# Substitutions in an antibody Fv against a Pseudoalteromonas glutathione S-transferase family protein

The target was a glutathione S-transferase family protein from Pseudoalteromonas.

Target sequence: MKSNWYYYPRNASWAPHLVLEHLQLEKKLLLVDRKTQQQKPTTYLELNPTGRIPTLVDGDEVIFESAAICLHLCEKHPEDQLIPAPATSQRATFYQWLFYLTTTVQPELMLYFYPEKYQLPPKNNKNMSQVAEQRVGDMFALIDKPHTYLVGEQLTLCDYYLFMLAHWASGFNTAPKDYVNLGRFMRLMARHKVVKRVCEIEQTDLSCYN

Starting Fv, numbered sequentially along each chain: VH: QVQLQESGPGLVKPSETLSLTCTVSGFSVEDNSLHWVRQAPGKGLEWLGVIYGGRTLYYNTPFTSRLTISVDTSKNQFSLKLSSVTAADTAVYYCARMGFFSEDHWGQGTLVTVSS VL: EIVLTQSPDFQSVTPKEKVTITCRASQSVDKNLHWYQQKPDQSPKLLIKHATTLESGIPSRFSGSGSGTDFTLTINSLEAEDAATYYCQQSDILPWTFGQGTKLEIK

Folding the sequences together gives this model.
Amino acid sequence: MKSNWYYYPRNASWAPHLVLEHLQLEKKLLLVDRKTQQQKPTTYLELNPTGRIPTLVDGDEVIFESAAICLHLCEKHPEDQLIPAPATSQRATFYQWLFYLTTTVQPELMLYFYPEKYQLPPKNNKNMSQVAEQRVGDMFALIDKPHTYLVGEQLTLCDYYLFMLAHWASGFNTAPKDYVNLGRFMRLMARHKVVKRVCEIEQTDLSCYN
Amino acid sequence: QVQLQESGPGLVKPSETLSLTCTVSGFSVEDNSLHWVRQAPGKGLEWLGVIYGGRTLYYNTPFTSRLTISVDTSKNQFSLKLSSVTAADTAVYYCARMGFFSEDHWGQGTLVTVSS
Amino acid sequence: EIVLTQSPDFQSVTPKEKVTITCRASQSVDKNLHWYQQKPDQSPKLLIKHATTLESGIPSRFSGSGSGTDFTLTINSLEAEDAATYYCQQSDILPWTFGQGTKLEIK
């Protein structure tokens, strides 16, 4: 009851925020400012030594990494079925897609948004972002399957995570909404009550999926 | 139709707790984002805090130690408590559903005077 | 916290004239900037949401423009009933904040 949710709107904290809201968990919102380039307070770095967002404080447990937070919450609330039952083929497929999103898609998106972090000459940053955009497009084409949800016909936390990452790419030349199946998925998720509620909290405009 | 109405004492003594209730009809307090805003006489609007979906709270920084926002789902009401009040807390208090992806609705406001 | 600074604080205006009110944010709020009208002894009334979108039931003489840090509310042909105080308000980041207000009076 009183989880402390350290977040910043419309970024990597979005998927765990969707899971928190799906599970109807009470939480206190604690903004971690990213826009002013201020150093993180020592008190925050004691909770999350990476200095990144998000961080969940859940009783005595302090957890960072968006996917780890999502898994932690879903394992604590298995009755909501956001994670397939253990030792099933659905669970194996679920892990396959969750790790594809977190270890393959997300890092390439970070390269698209922040090529300057690789300390290249400024003119190379545009080319690097263009290559990353193309590679993420190939990943979306791989994801573009006729299932209702990523794992199958039942919503899992993977779908919240996919929705977050795909939405980051809404400005791509070929955006997720332009794919046959992924576009249908984006429109479906944009109408979902949990997604609408978190978008109200974080003031995220999803009218592009109308 | 959608209505919000503030109620509570119009006069509160310094150092005591200001307590207001917003009675809501036309939508559920546990399914919506509900805000408190105040306005001192002759002054501008000041946002106090929000409760989202009956569960997620945020209080404006100057009020974090004194403000409590809560929900009573059985009565479809949400409440404001502001402790340790001074004359500076004299204001018209509004409850509102400030939904920029849905319709915006405000109560009529209630004046609370902090005076000995 | 995001500070919103309106200009002017006060303006005495003639009916039928065009009126422009500006709002400057201390950091980008993208399009999460809204305009309210408040008449004496009334609740604030939303006019414009998301910088440019007219709220249902608001006359078309009201319009909004801008994004990022600089925003404008325009009343193209002022009517006597438009005498009120106008506030900008941002919803980009909690805590939400209002501008200090712009009072319009009729000459």

All structures and binding outcomes described here were predicted by computation, and none was measured.

## Heavy-chain R55D

Heavy-chain R55, in CDR-H2, lay against target Q24 and E26 and shared a backbone hydrogen bond with K27. With aspartate in its place, predicted binding was essentially unchanged, and the starting design remained the reference for comparison. D55 formed a salt bridge with target R197 but sat near E21, so attraction and repulsion may have cancelled.

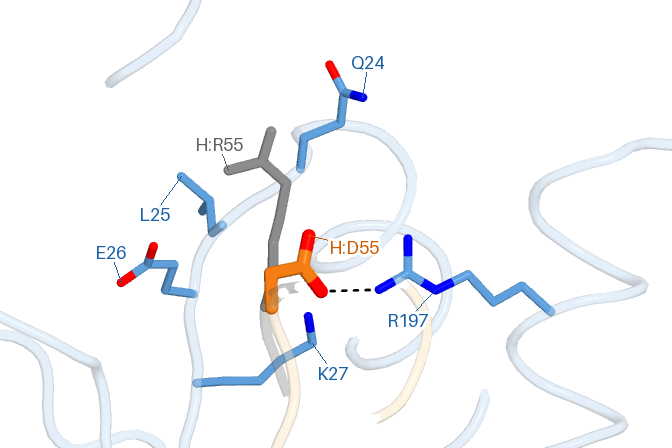
Heavy-chain R55D near target Q24, E26, K27 and R197, with the old side chain gray, the new one orange and target residues blue. Here and below, any dashes link polar atoms that lie close in one sampled model; the text counts only contacts that most of the models share.

## Heavy-chain G99H

Histidine replaced heavy-chain G99, a CDR-H3 residue that only grazed target E200. Computed binding went down sharply, and glycine was retained. The variant could not be placed reliably on the target, possibly because this position had no room for a bulky side chain.

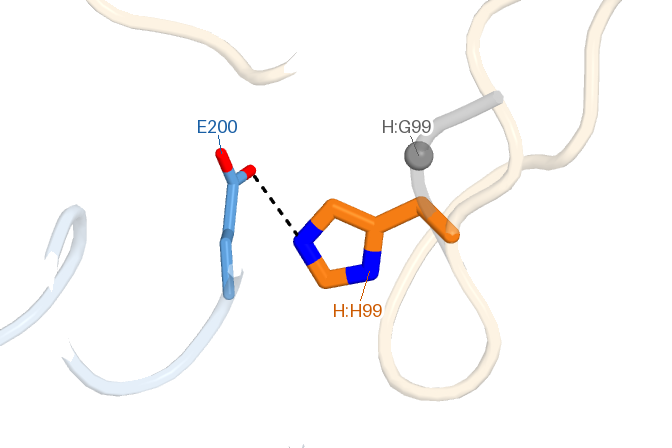
Heavy-chain G99H with target E200.

## Heavy-chain Y52V

Heavy-chain Y52 in CDR-H2, which rested on target I201, was changed to valine. Predicted affinity fell steeply, leaving the reference as it was. No dependable binding arrangement emerged. A short, branched side chain probably could not fill the space occupied by the ring.

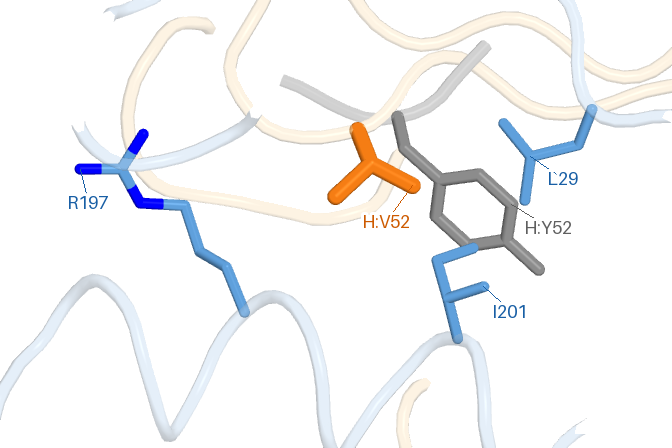
Heavy-chain Y52V with target L29, R197 and I201.

## Heavy-chain Y58F

This substitution removed the hydroxyl from heavy-chain Y58, a CDR-H2 residue in contact with target L29. Predicted binding was improved, and the variant became the reference. F58 reached both L29 and L31 of the target, suggesting that these leucines favored a wholly nonpolar ring.

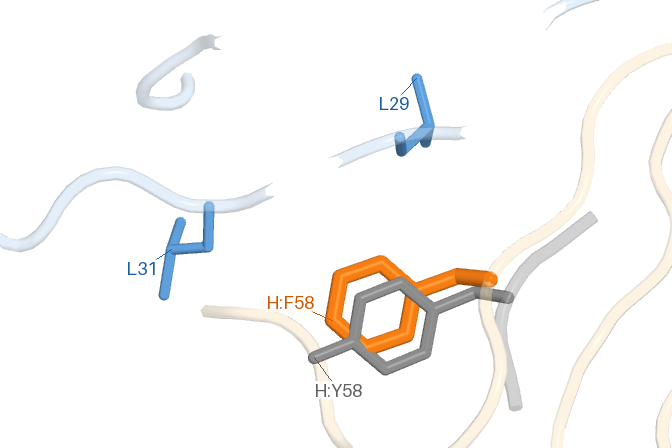
Heavy-chain Y58F with target L29 and L31.

## Light-chain W96Y

Light-chain W96 in CDR-L3, which leaned on target Q203, was replaced by tyrosine. Computed binding stayed about level, and the variant was not adopted. Y96 only brushed target E200 and Q203, while heavy-chain Y52 gained contact with target E21. The larger ring therefore appeared dispensable.

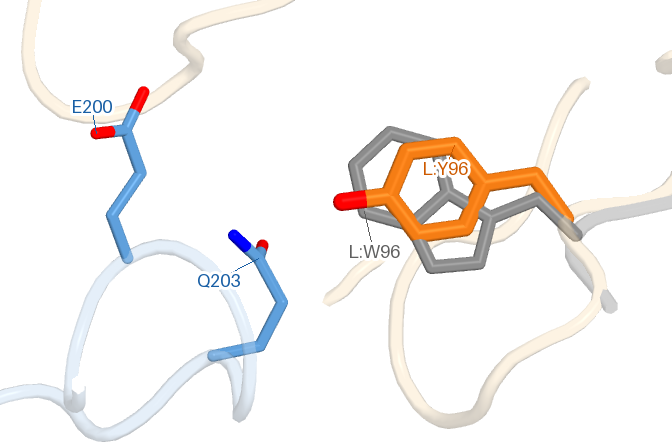
Light-chain W96Y with target E200 and Q203.

## Heavy-chain Y52F + light-chain I93Y

In the reference, heavy-chain Y52 touched target R197 and I201, and light-chain I93 in CDR-L3 sat against target Y8, P9 and L31. Changing them to phenylalanine and tyrosine, respectively, was expected to reduce affinity, and the pair was dropped.

F52 kept only its contact with I201. Y93 lay against target Y8, P9 and K35 and hydrogen-bonded to Y8 and K35, but lost L31. Heavy-chain R55 also lost its backbone bond to target K27, and heavy-chain L57 its contact with target K2. The new hydrogen bonds apparently did not offset these losses, although this variant did not separate the two substitutions.

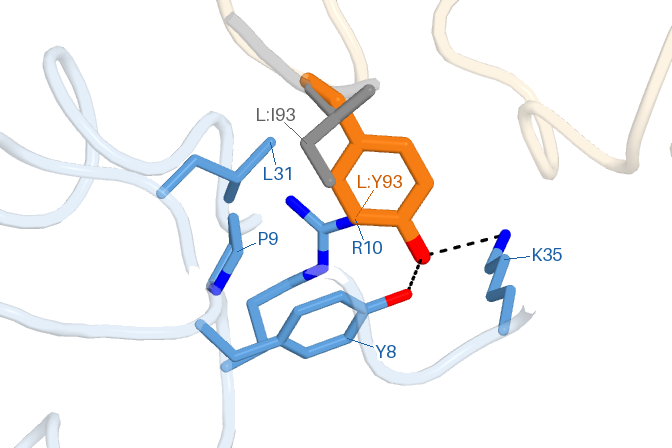
Light-chain I93Y with target Y8, P9, L31 and K35.

## Heavy-chain F101E + light-chain W96Y

Glutamate replaced heavy-chain F101 in CDR-H3, which contacted target Q203 and D205, and tyrosine again replaced light-chain W96 beside Q203. Predicted affinity rose, and both substitutions were carried into the new reference.

Neither new residue held a stable contact with the target, though heavy-chain Y59 now met target K28. Because W96Y alone had made little difference to the same reference, the gain pointed to F101E, by itself or in cooperation with Y96. The contacts offered no clear explanation.

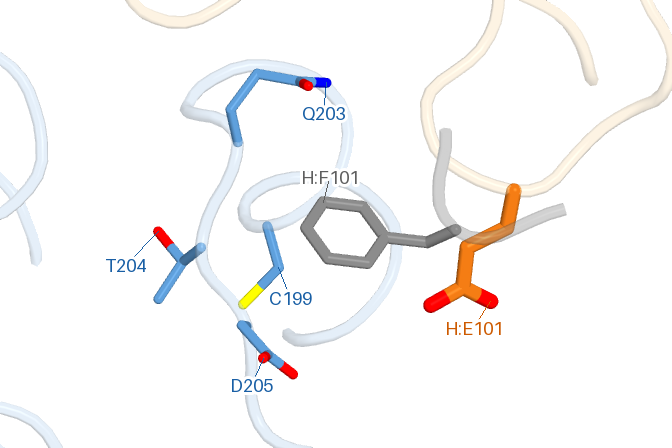
Heavy-chain F101E with target Q203, T204 and D205.

## Heavy-chain L57W + F58M

Heavy-chain L57 in CDR-H2 touched target K2 and K28, and its backbone hydrogen-bonded to those of K27 and L29. It was changed to tryptophan, while neighboring F58, which covered target L29 and L31, became methionine. Predicted binding was greatly reduced, and neither change was kept. The complex could not be modelled with confidence. Added bulk at 57, loss of the ring at 58, or both may have disrupted the backbone pairing.

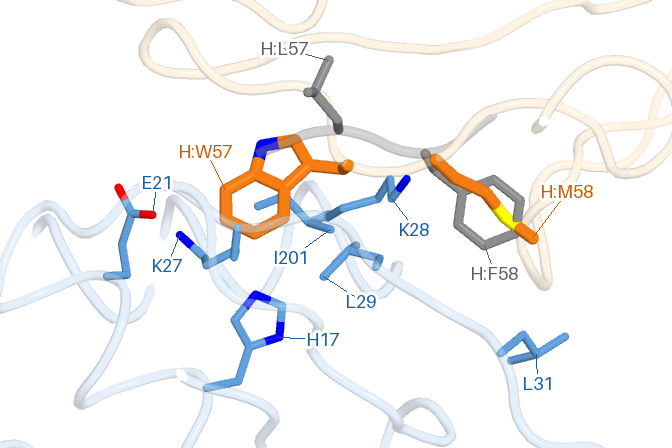
Heavy-chain L57W + F58M laid onto the reference pose, with target K27, K28, L29 and L31.

## Heavy-chain L57D

Heavy-chain L57, lying against target K2 and K28, was next changed to aspartate alone. Computed binding went far down, so leucine stayed. D57 preserved the backbone bonds and formed a salt bridge with K2, but no longer packed against either lysine. Contacts of heavy-chain Y52 with target R197 and heavy-chain Y59 with target K28 also disappeared. Nonpolar contact with the lysines' long carbon chains may have mattered more than an exposed charge pair.

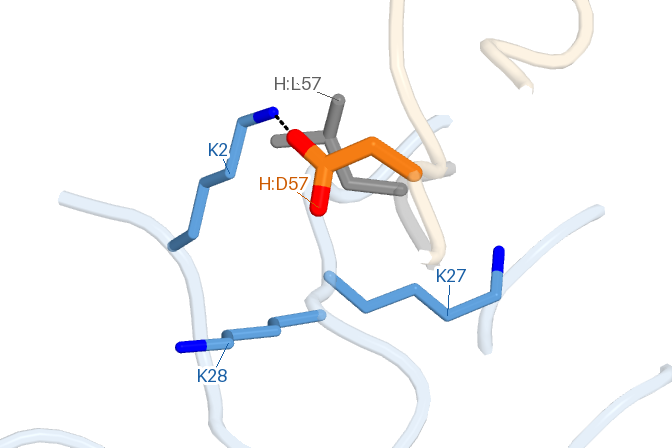
Heavy-chain L57D with target K2, K27 and K28.

## Heavy-chain G53Y

Tyrosine was introduced at heavy-chain G53, a CDR-H2 position with no persistent target contact. Computed binding went up, making this variant the reference. Y53 lay against target R197, which heavy-chain Y52 no longer touched, and hydrogen-bonded to target E200. Tyrosine probably suited this helical surface by offering a flat ring to the arginine and a hydrogen-bond donor to the glutamate.

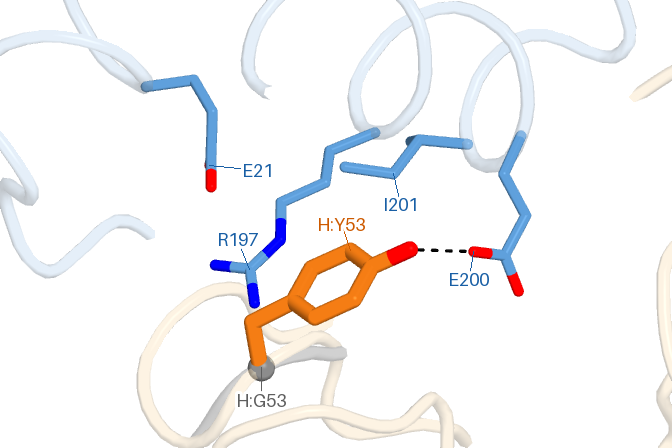
Heavy-chain G53Y with target E21, R197, E200 and I201.

## Heavy-chain L57E + light-chain I93F

Glutamate replaced heavy-chain L57, which touched target K2 and paired with the backbone of K27 and L29. Phenylalanine replaced light-chain I93, which contacted target Y8, P9 and L31. Predicted affinity fell, and the reference stood.

E57 kept leucine's contacts and added a salt bridge with K2. F93 lost L31, and light-chain S91 no longer packed against target Q203. Either substitution could have been responsible, since an acid at 57 and a ring at 93 had each appeared in an earlier unfavorable variant.

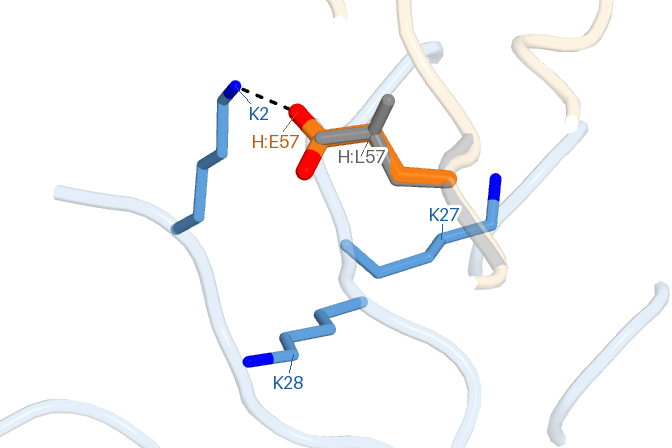
Heavy-chain L57E with target K2, K27 and K28.

## Heavy-chain F100L

Heavy-chain F100 in CDR-H3, which had no consistent contact with the target, was changed to leucine. Predicted affinity hardly moved, and phenylalanine was retained. L100 made only marginal contact with target E200 and Q203, consistent with a minor role for this side chain.

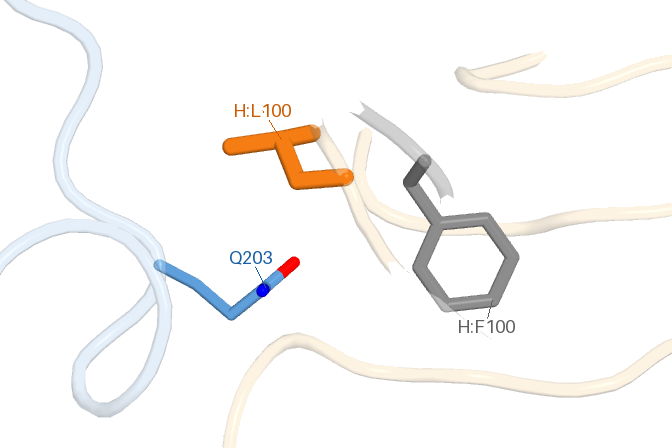
Heavy-chain F100L with target Q203.

## Heavy-chain D31Q + light-chain L94Y

Heavy-chain D31 in CDR-H1 formed a salt bridge with target R197, while light-chain L94 in CDR-L3 skimmed target Y7, L29, L31 and I201. With glutamine and tyrosine in their respective places, predicted binding was reduced, and the pair was set aside.

Q31 made a hydrogen bond to R197 instead of the salt bridge, and Y94 remained in faint contact with Y7, L31 and I201. Heavy-chain R55 also came near the like-charged target K27. Losing the charge pair was a plausible cause, but its effect was not isolated.

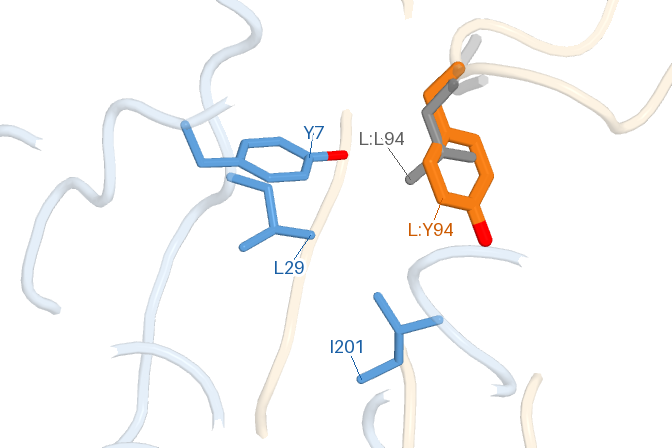
Light-chain L94Y with target Y7, L29 and I201.

## Heavy-chain Y52F

Heavy-chain Y52, resting on target I201, was changed to phenylalanine on its own. Predicted binding was about the same, and the reference was kept. F52 maintained the I201 contact, while heavy-chain E101 came against the similarly charged target E200. Set beside Y52V, this suggested that the ring mattered more than the hydroxyl. It also implicated light-chain I93Y in the earlier decline with Y52F, although the reference had changed since then.

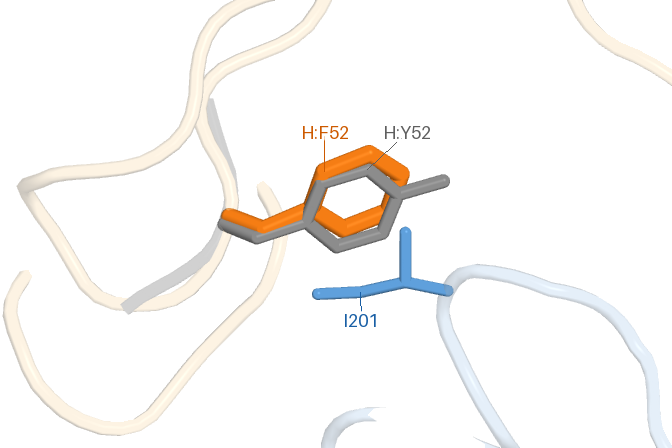
Heavy-chain Y52F with target I201.

## Heavy-chain G53Y + Y58F + F101E + light-chain W96Y

The best design combined these substitutions. Its predicted binding was greatly improved over the start, and its interface was modelled with confidence.

Final sequence: VH: QVQLQESGPGLVKPSETLSLTCTVSGFSVEDNSLHWVRQAPGKGLEWLGVIYYGRTLFYNTPFTSRLTISVDTSKNQFSLKLSSVTAADTAVYYCARMGFESEDHWGQGTLVTVSS VL: EIVLTQSPDFQSVTPKEKVTITCRASQSVDKNLHWYQQKPDQSPKLLIKHATTLESGIPSRFSGSGSGTDFTLTINSLEAEDAATYYCQQSDILPYTFGQGTKLEIK

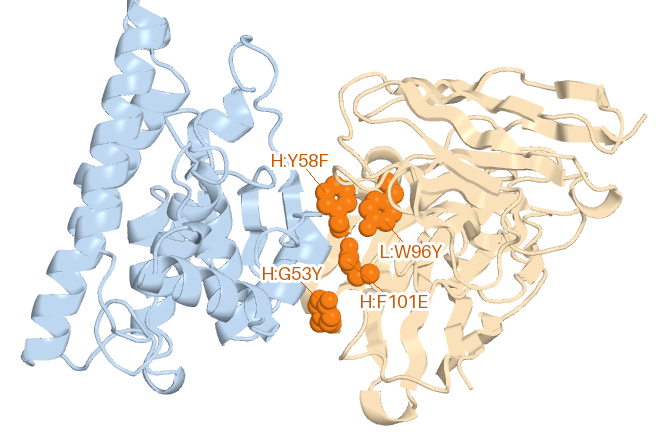
The final complex, with the target pale blue, the binder pale orange and side chains that differ from the start as orange spheres.

## What the predictions favored

The modelled interface rested largely on CDR-H2. Heavy-chain R55 and L57 paired with the backbone of the target strand at K27 to L29, supported by heavy-chain T56. Here the predictions favored leucine at heavy-chain 57 and a nonpolar ring at 58, facing target L29 and L31.

Against the target helix bearing R197, E200 and I201, they favored an aromatic ring at heavy-chain 52 and tyrosine at 53, alongside acidic D31 and hydrogen-bonding S33. Light-chain S91 engaged target Q203, acidic light-chain D92 paired with target R10, and aliphatic light-chain I93 spanned target Y8, P9 and L31. Glutamate at heavy-chain 101 with tyrosine at light-chain 96 was preferred despite little direct contact.

The predictions argued most strongly against heavy-chain G99H, Y52V, L57D and L57W + F58M. Aromatic residues at light-chain 93 and 94, glutamate at heavy-chain 57 and loss of the charge at heavy-chain 31 were also suspect, though tested only in pairs. None of the acidic substitutions that formed a new salt bridge raised predicted affinity.